User: What is the target, and where is its site? The target sequence is MTVVLETEGLTRRFGQVVAAEDLSVQVREGEQVGIVGPNGAGKTTFLNLVTGYIPPERGTIRFMGRDITGLHPRTITRLGIARTFQVPQLYSNLTVLENMLLAWAAREGRMMDPWWPLRRRAWVEPAMDLLARFGLADDADRPTYTLPEGKRKLLDVALALALRPRLLLMDEPTSGVSVREKFPLMDTLMETLLPAGVTVLFVEHDMDVVLRYAQRVLVFQGGRVVADGDPQAVLSEVLAAPSKTKSG
The starting minibinder is MSEEKEKLLEEFAKAAKDAARILKEGKAESFEDLAIIRAFFALGILLGKKFPQLKNDEASKKFEKIFKEFVEKGLSLEEFVEKIKKELL

The predicted pose of the binder on its target:
Amino acid sequence: MTVVLETEGLTRRFGQVVAAEDLSVQVREGEQVGIVGPNGAGKTTFLNLVTGYIPPERGTIRFMGRDITGLHPRTITRLGIARTFQVPQLYSNLTVLENMLLAWAAREGRMMDPWWPLRRRAWVEPAMDLLARFGLADDADRPTYTLPEGKRKLLDVALALALRPRLLLMDEPTSGVSVREKFPLMDTLMETLLPAGVTVLFVEHDMDVVLRYAQRVLVFQGGRVVADGDPQAVLSEVLAAPSKTKSG
Amino acid sequence: MSEEKEKLLEEFAKAAKDAARILKEGKAESFEDLAIIRAFFALGILLGKKFPQLKNDEASKKFEKIFKEFVEKGLSLEEFVEKIKKELL
């Protein structure tokens, strides 16, 4: 019921390209919203505007009723918006657990030794619990660079969730994941995120993923939202229209 | 000390300087703050792997004291590195 994210008239151009034009979107608390459309349709621009990486030329952005238009990304993150690719690059030669402990260190670390976080049961236990929810507990001692792509994506989301976001933006969570692994990956993500009460926006090119996991879909085209509604109804209209078929 | 170990120690000290205010407050408030702290702890973990003698309570207490001196008295990076070498390594 409560509106978590609201944009009104959001507009941004890059030279002659209208990357966002009059984007007016409301997202409610607890929604799972899919964002679809061809490359260059404004999906990434919208995520960049919401996270403050680029300012709008016109329009406003409100988060939890607060105007966040023009705020710096670090302020917006502190307010509770996280995005999976904005989490610092995983330290590939550290283990999975060591990477997880960096989130606890960043949030709760006082000036103490940095070289032995594994001795801190208060960090290790909840980090292991979170890894277990994503099916990564058995991987805890592995160097991160050894993780297959699907597990690396789960770890990226686990790290973002350690920030306790209210709104999580996922940019193509199944990209680079095999067809057989896409649905188990998304099952794991949603089974973890839903009980945590996290509002989710995800950009996806795989319509089967959108149909299965989104409660609502926004269709972007030419910098505009051209459809907004039930995934089955909206995507049936899109698939029936030849001009909306794109290789992805 | 090897060139690799010396470089890691210098990078660690630099990361500690960058993180000083956040470490003093004990709380990161943004992704940028998180990145700074994560770099510090990541380098610390690597340092502990190269210098296993650091993994004890006495080393932790000495480091806290050295770090407070670095921040409060305005030690140079070189002075900070030398104190770490002398008292911890």

Expert: It is the bacterial cobalt import ATP-binding protein CbiO. Its site combines helical residues, including L102, A106 and W115, with loops around Y91 and M111. All structures and binding outcomes here are predictions, with no experimental backing.

User: How does binding shift, if at all, with the binder mutations F31H, I37L, F41Y and F63I?

Expert: Predicted binding shifts sharply downward. In the binder's second helix, Y41 adds a hydrogen bond to the target's M111 backbone. However, the smaller I63 in the third helix loses target P114, and binder L54 loses its backbone hydrogen bond to target W115. These losses may outweigh the gain.

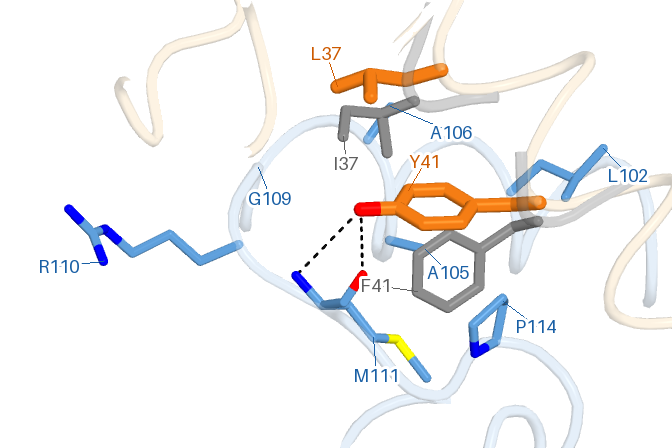
F41Y and I37L near target A106, M111 and P114, with old side chains gray, new ones orange and target residues blue. Here and below, any dashes link polar atoms that lie close in one sampled model; a bond that most other predictions lack is treated as absent in the text.

User: Does the I37Q, L46D, K55I, A59S candidate bind less well than the current lead, still the starting design?

Expert: Yes, much less well in the model. Binder Q37 trades target A106 for M111, and D46 only grazes target L94, which leucine rested against. Putting polar groups on these greasy surfaces is a plausible cost.

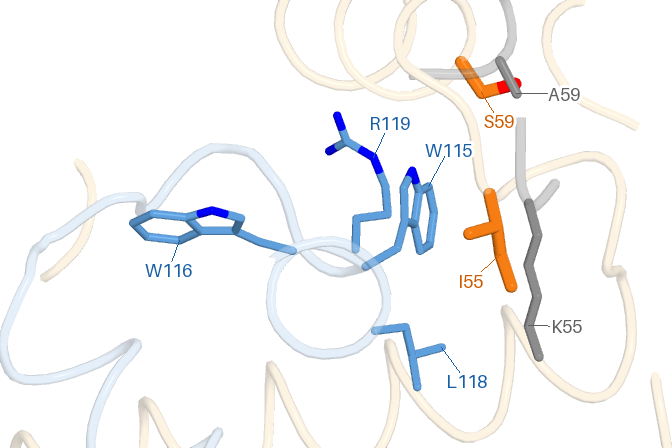
K55I and A59S near target W115, W116 and R119.

User: Would A28V, L34R, L54F and E64F disrupt binding?

Expert: Yes, predicted binding is severely disrupted, and the binder cannot be placed reliably. Its L34 lay against target A106, where a charged arginine may fit poorly, but the cause remains uncertain.

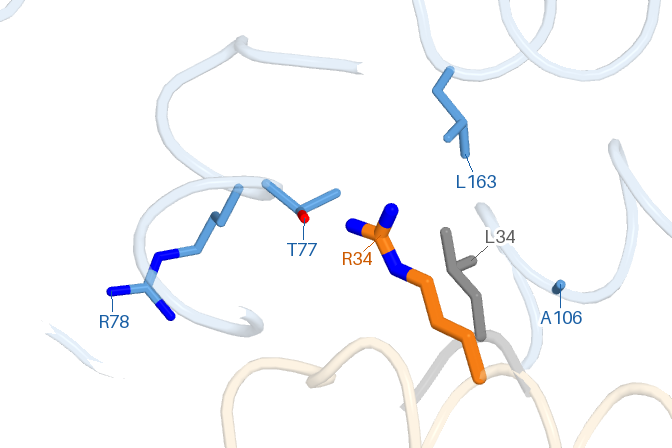
L34R near target T77, R78, A106 and L163.

User: Is binding gained or reduced with A28M, R38W, A39E and I45Y?

Expert: Greatly reduced, by prediction, again without a dependable structure. In the second helix, binder R38 met target L102, A39 made a backbone hydrogen bond to target Y91, and I45 touched target L94, E98 and P117. Larger residues might crowd this face.

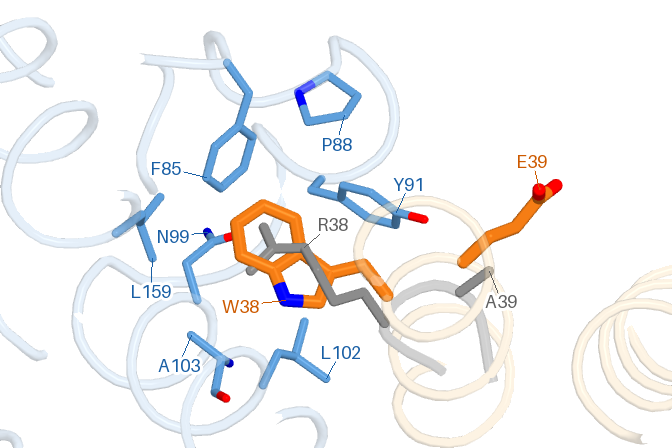
R38W and A39E near target Y91 and L102.

User: Do A28L, A39W, A42Q and L46K strengthen binding?

Expert: No, modelled binding gets far weaker. The binder moves: Q42 meets target L94 instead of Y91 and L102, while W39 and K46 find no lasting partner. The small alanines probably let this helix sit close.

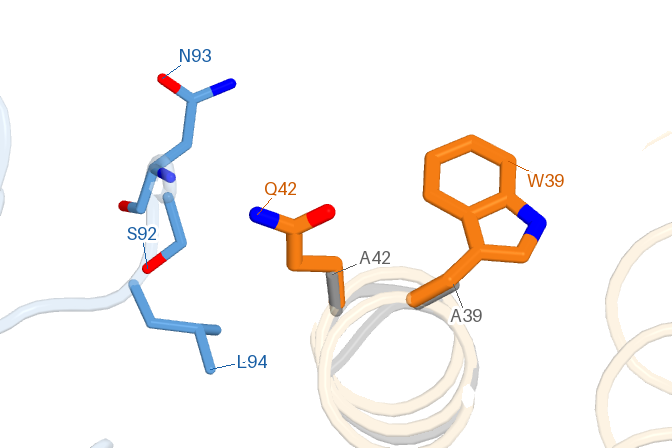
A42Q and A39W near target S92, N93 and L94, with the old binder laid onto the new pose.

User: Which way does binding move with G26A, L34I, F40Y and E64N?

Expert: Upward in the prediction, so this candidate becomes the current lead. Binder F40 simply rested against target P114; Y40 keeps that contact and hydrogen-bonds to the target's M111, M112 and D113 backbone. Binder N64 also bonds to that M112 backbone, and I34 moves from target A106 to T77. The binder settles differently, with its first helix engaging target Y91, S92 and N93. Satisfying the loop's exposed backbone may help, though no mutation is tested alone.

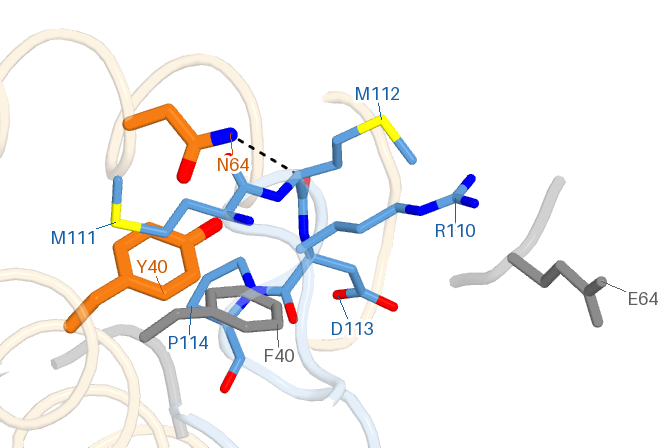
F40Y and E64N near target M111, M112, D113 and P114.

User: Does adding A20S, F41Y and K55I make it bind less well than the current lead?

Expert: No, it is predicted to bind better, and all three mutations carry forward. Binder F41 touched target A105, R110 and L118; Y41 lies against A105, P114, W116 and P117 and hydrogen-bonds to the M111 backbone. Binder I55 keeps the contact with target W115, while S20 has no consistent target partner. F41Y and K55I each appeared in weaker candidates earlier, so their surroundings seem to matter.

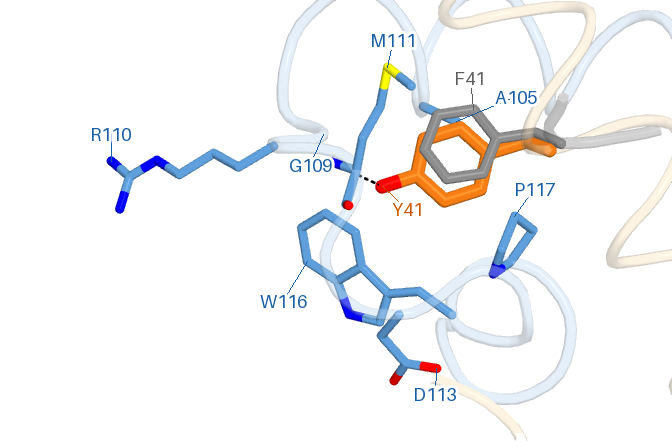
F41Y near target A105, M111, W116 and P117.

User: Would I37Q, I55F, F63Y and N64K disrupt binding?

Expert: Yes, the model shows a large loss. Binder K64 gives up asparagine's hydrogen bond to the target's M112 backbone. Binder Q37 still touches target A106 and M111, but brings a polar amide to nonpolar neighbours. Either could contribute, whereas binder F55 and Y63 preserve their predecessors' contacts.

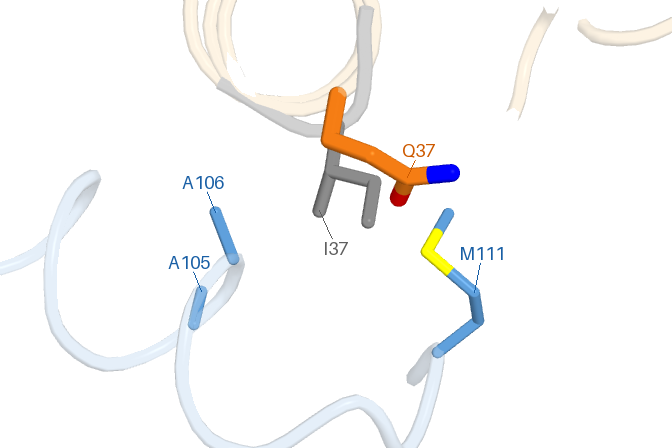
I37Q near target A105, A106 and M111.

User: Is binding gained or reduced with L46D, Q53E and L77A?

Expert: Predicted binding is heavily reduced. Binder D46 again hardly reaches target L94, the binder shifts, and its first helix loses hydrogen bonds to target S92 and N93. Binder positions 53 and 77 make no regular target contact, although L77A might loosen the binder's own fold.

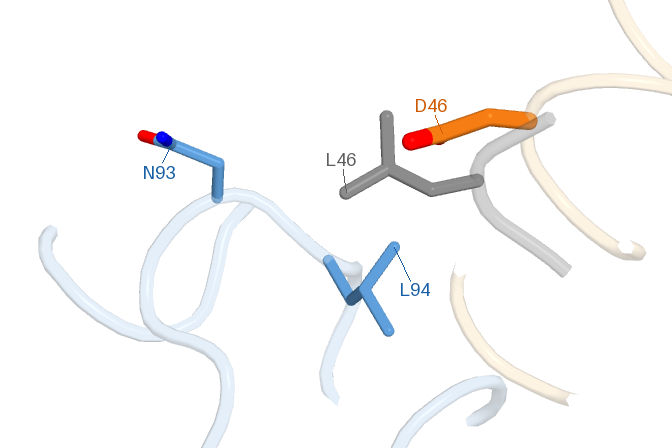
L46D near target N93 and L94.

User: Do E11Q, A19F, A26D and F63V strengthen binding?

Expert: No, computed binding is much weaker. Binder A19 sat against target Y91, but F19 lands by target M112 as the binder repositions. Binder Q11 loses the backbone hydrogen bond to target N93, and binder D18 leaves target Y91 and S92. The phenyl ring may be too bulky for alanine's place.

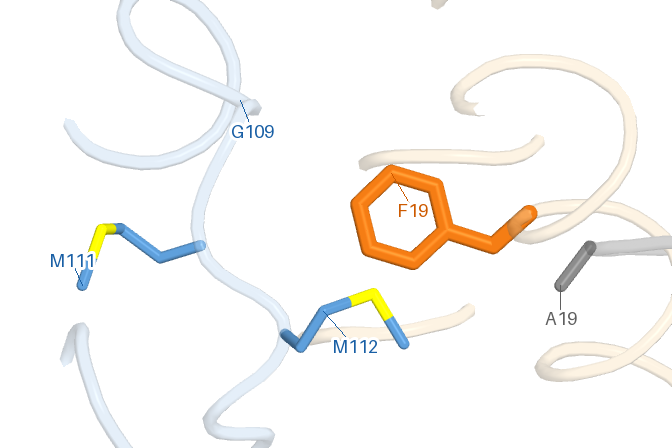
A19F near target G109, M111 and M112, with the old binder laid onto the new pose.

User: How does binding shift with A26N, I34L and L46D?

Expert: It is predicted to drop steeply, with no trustworthy placement. In the current lead, binder I34 fits against target A106 and L163, and leucine branches differently. L46D is also suspect, since every candidate replacing that leucine with a charged residue has fared badly, though always alongside other mutations.

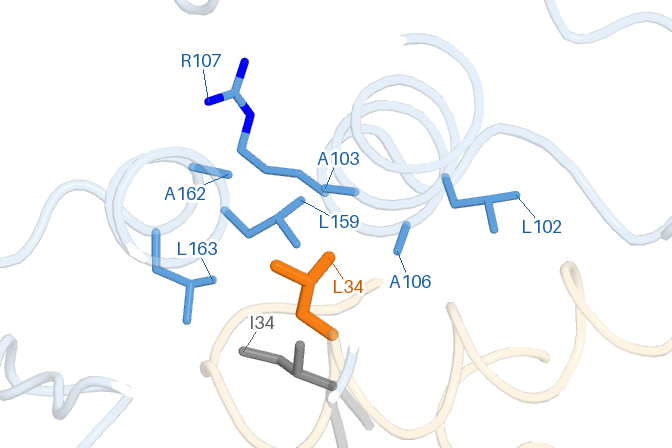
I34L near target L102, A106 and L163.

User: Does the E25Q, K27Y, Y40F candidate bind less well than the current lead?

Expert: Yes, less well by prediction. Binder F40 keeps tyrosine's packing but, lacking the hydroxyl, loses its hydrogen bonds to the target's M111 to D113 backbone. Binder Y27 also loses lysine's links to target Y53 and H72, so the hydroxyl may be only part of the explanation. Binder Q25 retains the hydrogen bond to target Q89.

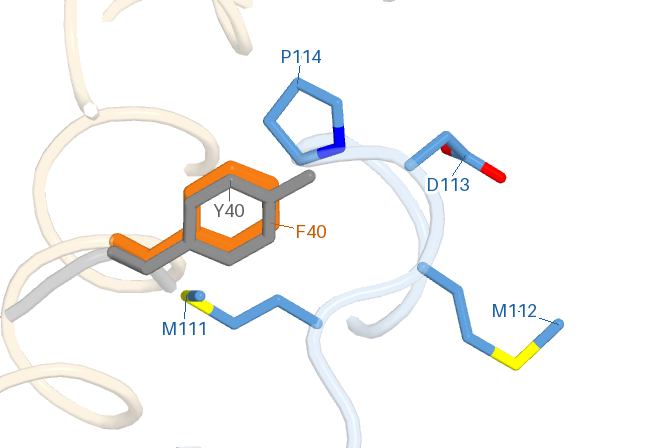
Y40F near target M111, M112, D113 and P114.

User: Would E11A, A26L, D33T and Y41L disrupt binding?

Expert: Yes, severely in the model, which finds no convincing arrangement. Binder T33 cannot reproduce aspartate's salt bridge with target R74, and binder L41 lacks the ring and hydroxyl that engaged target P114 and M111. Their separate effects are unknown.

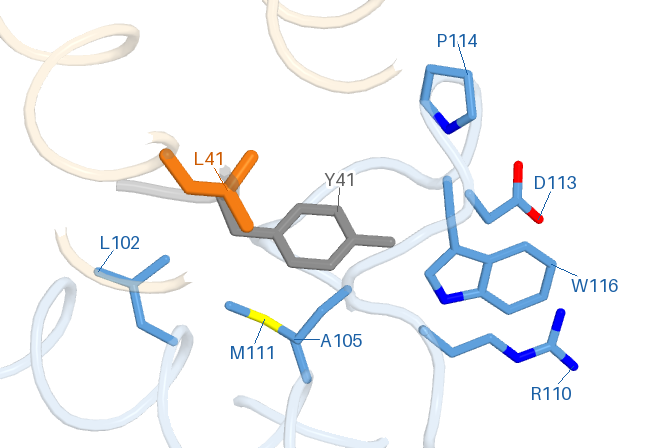
Y41L near target A105, M111, P114 and W116.

User: Is binding gained or reduced with A19G, E25V, E29R and Y41F?

Expert: Much reduced, as computed. Binder F41 loses the hydrogen bond to target M111 and lies against L102, A105 and L118, suggesting that the hydroxyl helps position the ring. Binder G19 also nearly loses target Y91, and binder V25 cannot make glutamate's hydrogen bond to target Q89.

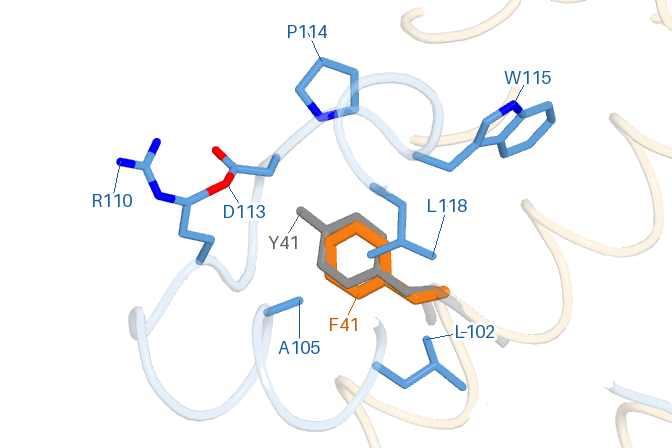
Y41F near target L102, A105 and L118.

User: Do E32D, Y41L and N64Y strengthen binding?

Expert: No, expected binding falls a long way. Binder L41 retains only target A105, and binder Y64 loses the hydrogen bond to target M112. The shorter binder D32 switches its salt bridge from target R78 to R74, while binder D33 loses R74. Both the loop contacts and the charge pairing appear to suffer.

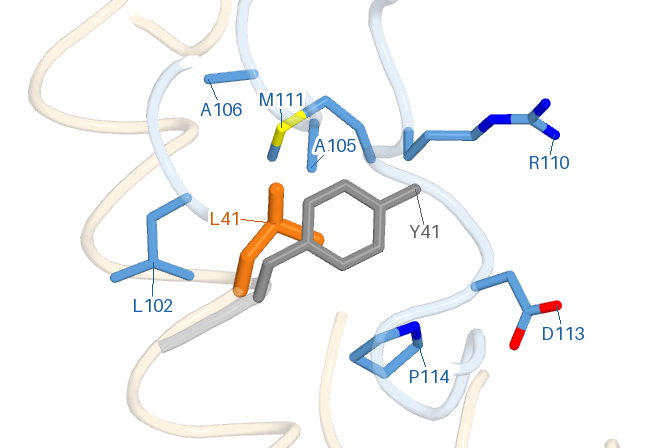
Y41L near target A105, M111 and P114.

User: Which design is best overall?

Expert: The one carrying A20S, G26A, L34I, F40Y, F41Y, K55I and E64N. It is predicted to bind far better than the start, and its interface is modelled with confidence. Its sequence is MSEEKEKLLEEFAKAAKDASRILKEAKAESFEDIAIIRAYYALGILLGKKFPQLINDEASKKFNKIFKEFVEKGLSLEEFVEKIKKELL

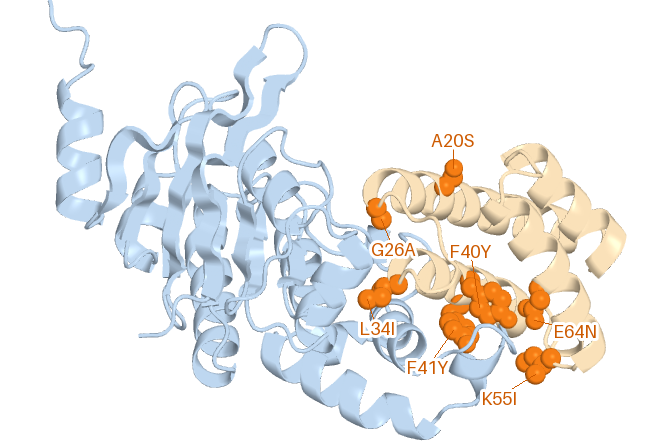
The final complex, with the target pale blue, the binder pale orange and side chains that differ from the start as orange spheres.

User: What does this target want from a binder?

Expert: The predictions favor side chains that hydrogen-bond to the target's M111 to D113 backbone: tyrosines at binder positions 40 and 41, whose rings also cover target P114, and asparagine at 64.

Around these, they favor nonpolar binder residues: I34 and I37 against target A106, I45 against P117, L46 against L94, L54 and I55 against W115, and F63 against P114. Alanine suits binder positions 19 and 42 beside target Y91. At the edges, binder E32, D33 and K49 pair with target R78, R74 and E98 respectively, while binder D18, E25 and K27 hydrogen-bond to target S92, Q89 and Y53.

The predictions argue against removing either tyrosine hydroxyl, putting charged or polar groups at binder positions 34, 37 and 46, or adding bulk at 19, 39 and 42. Because the mutations come in groups, each single-position preference remains an inference.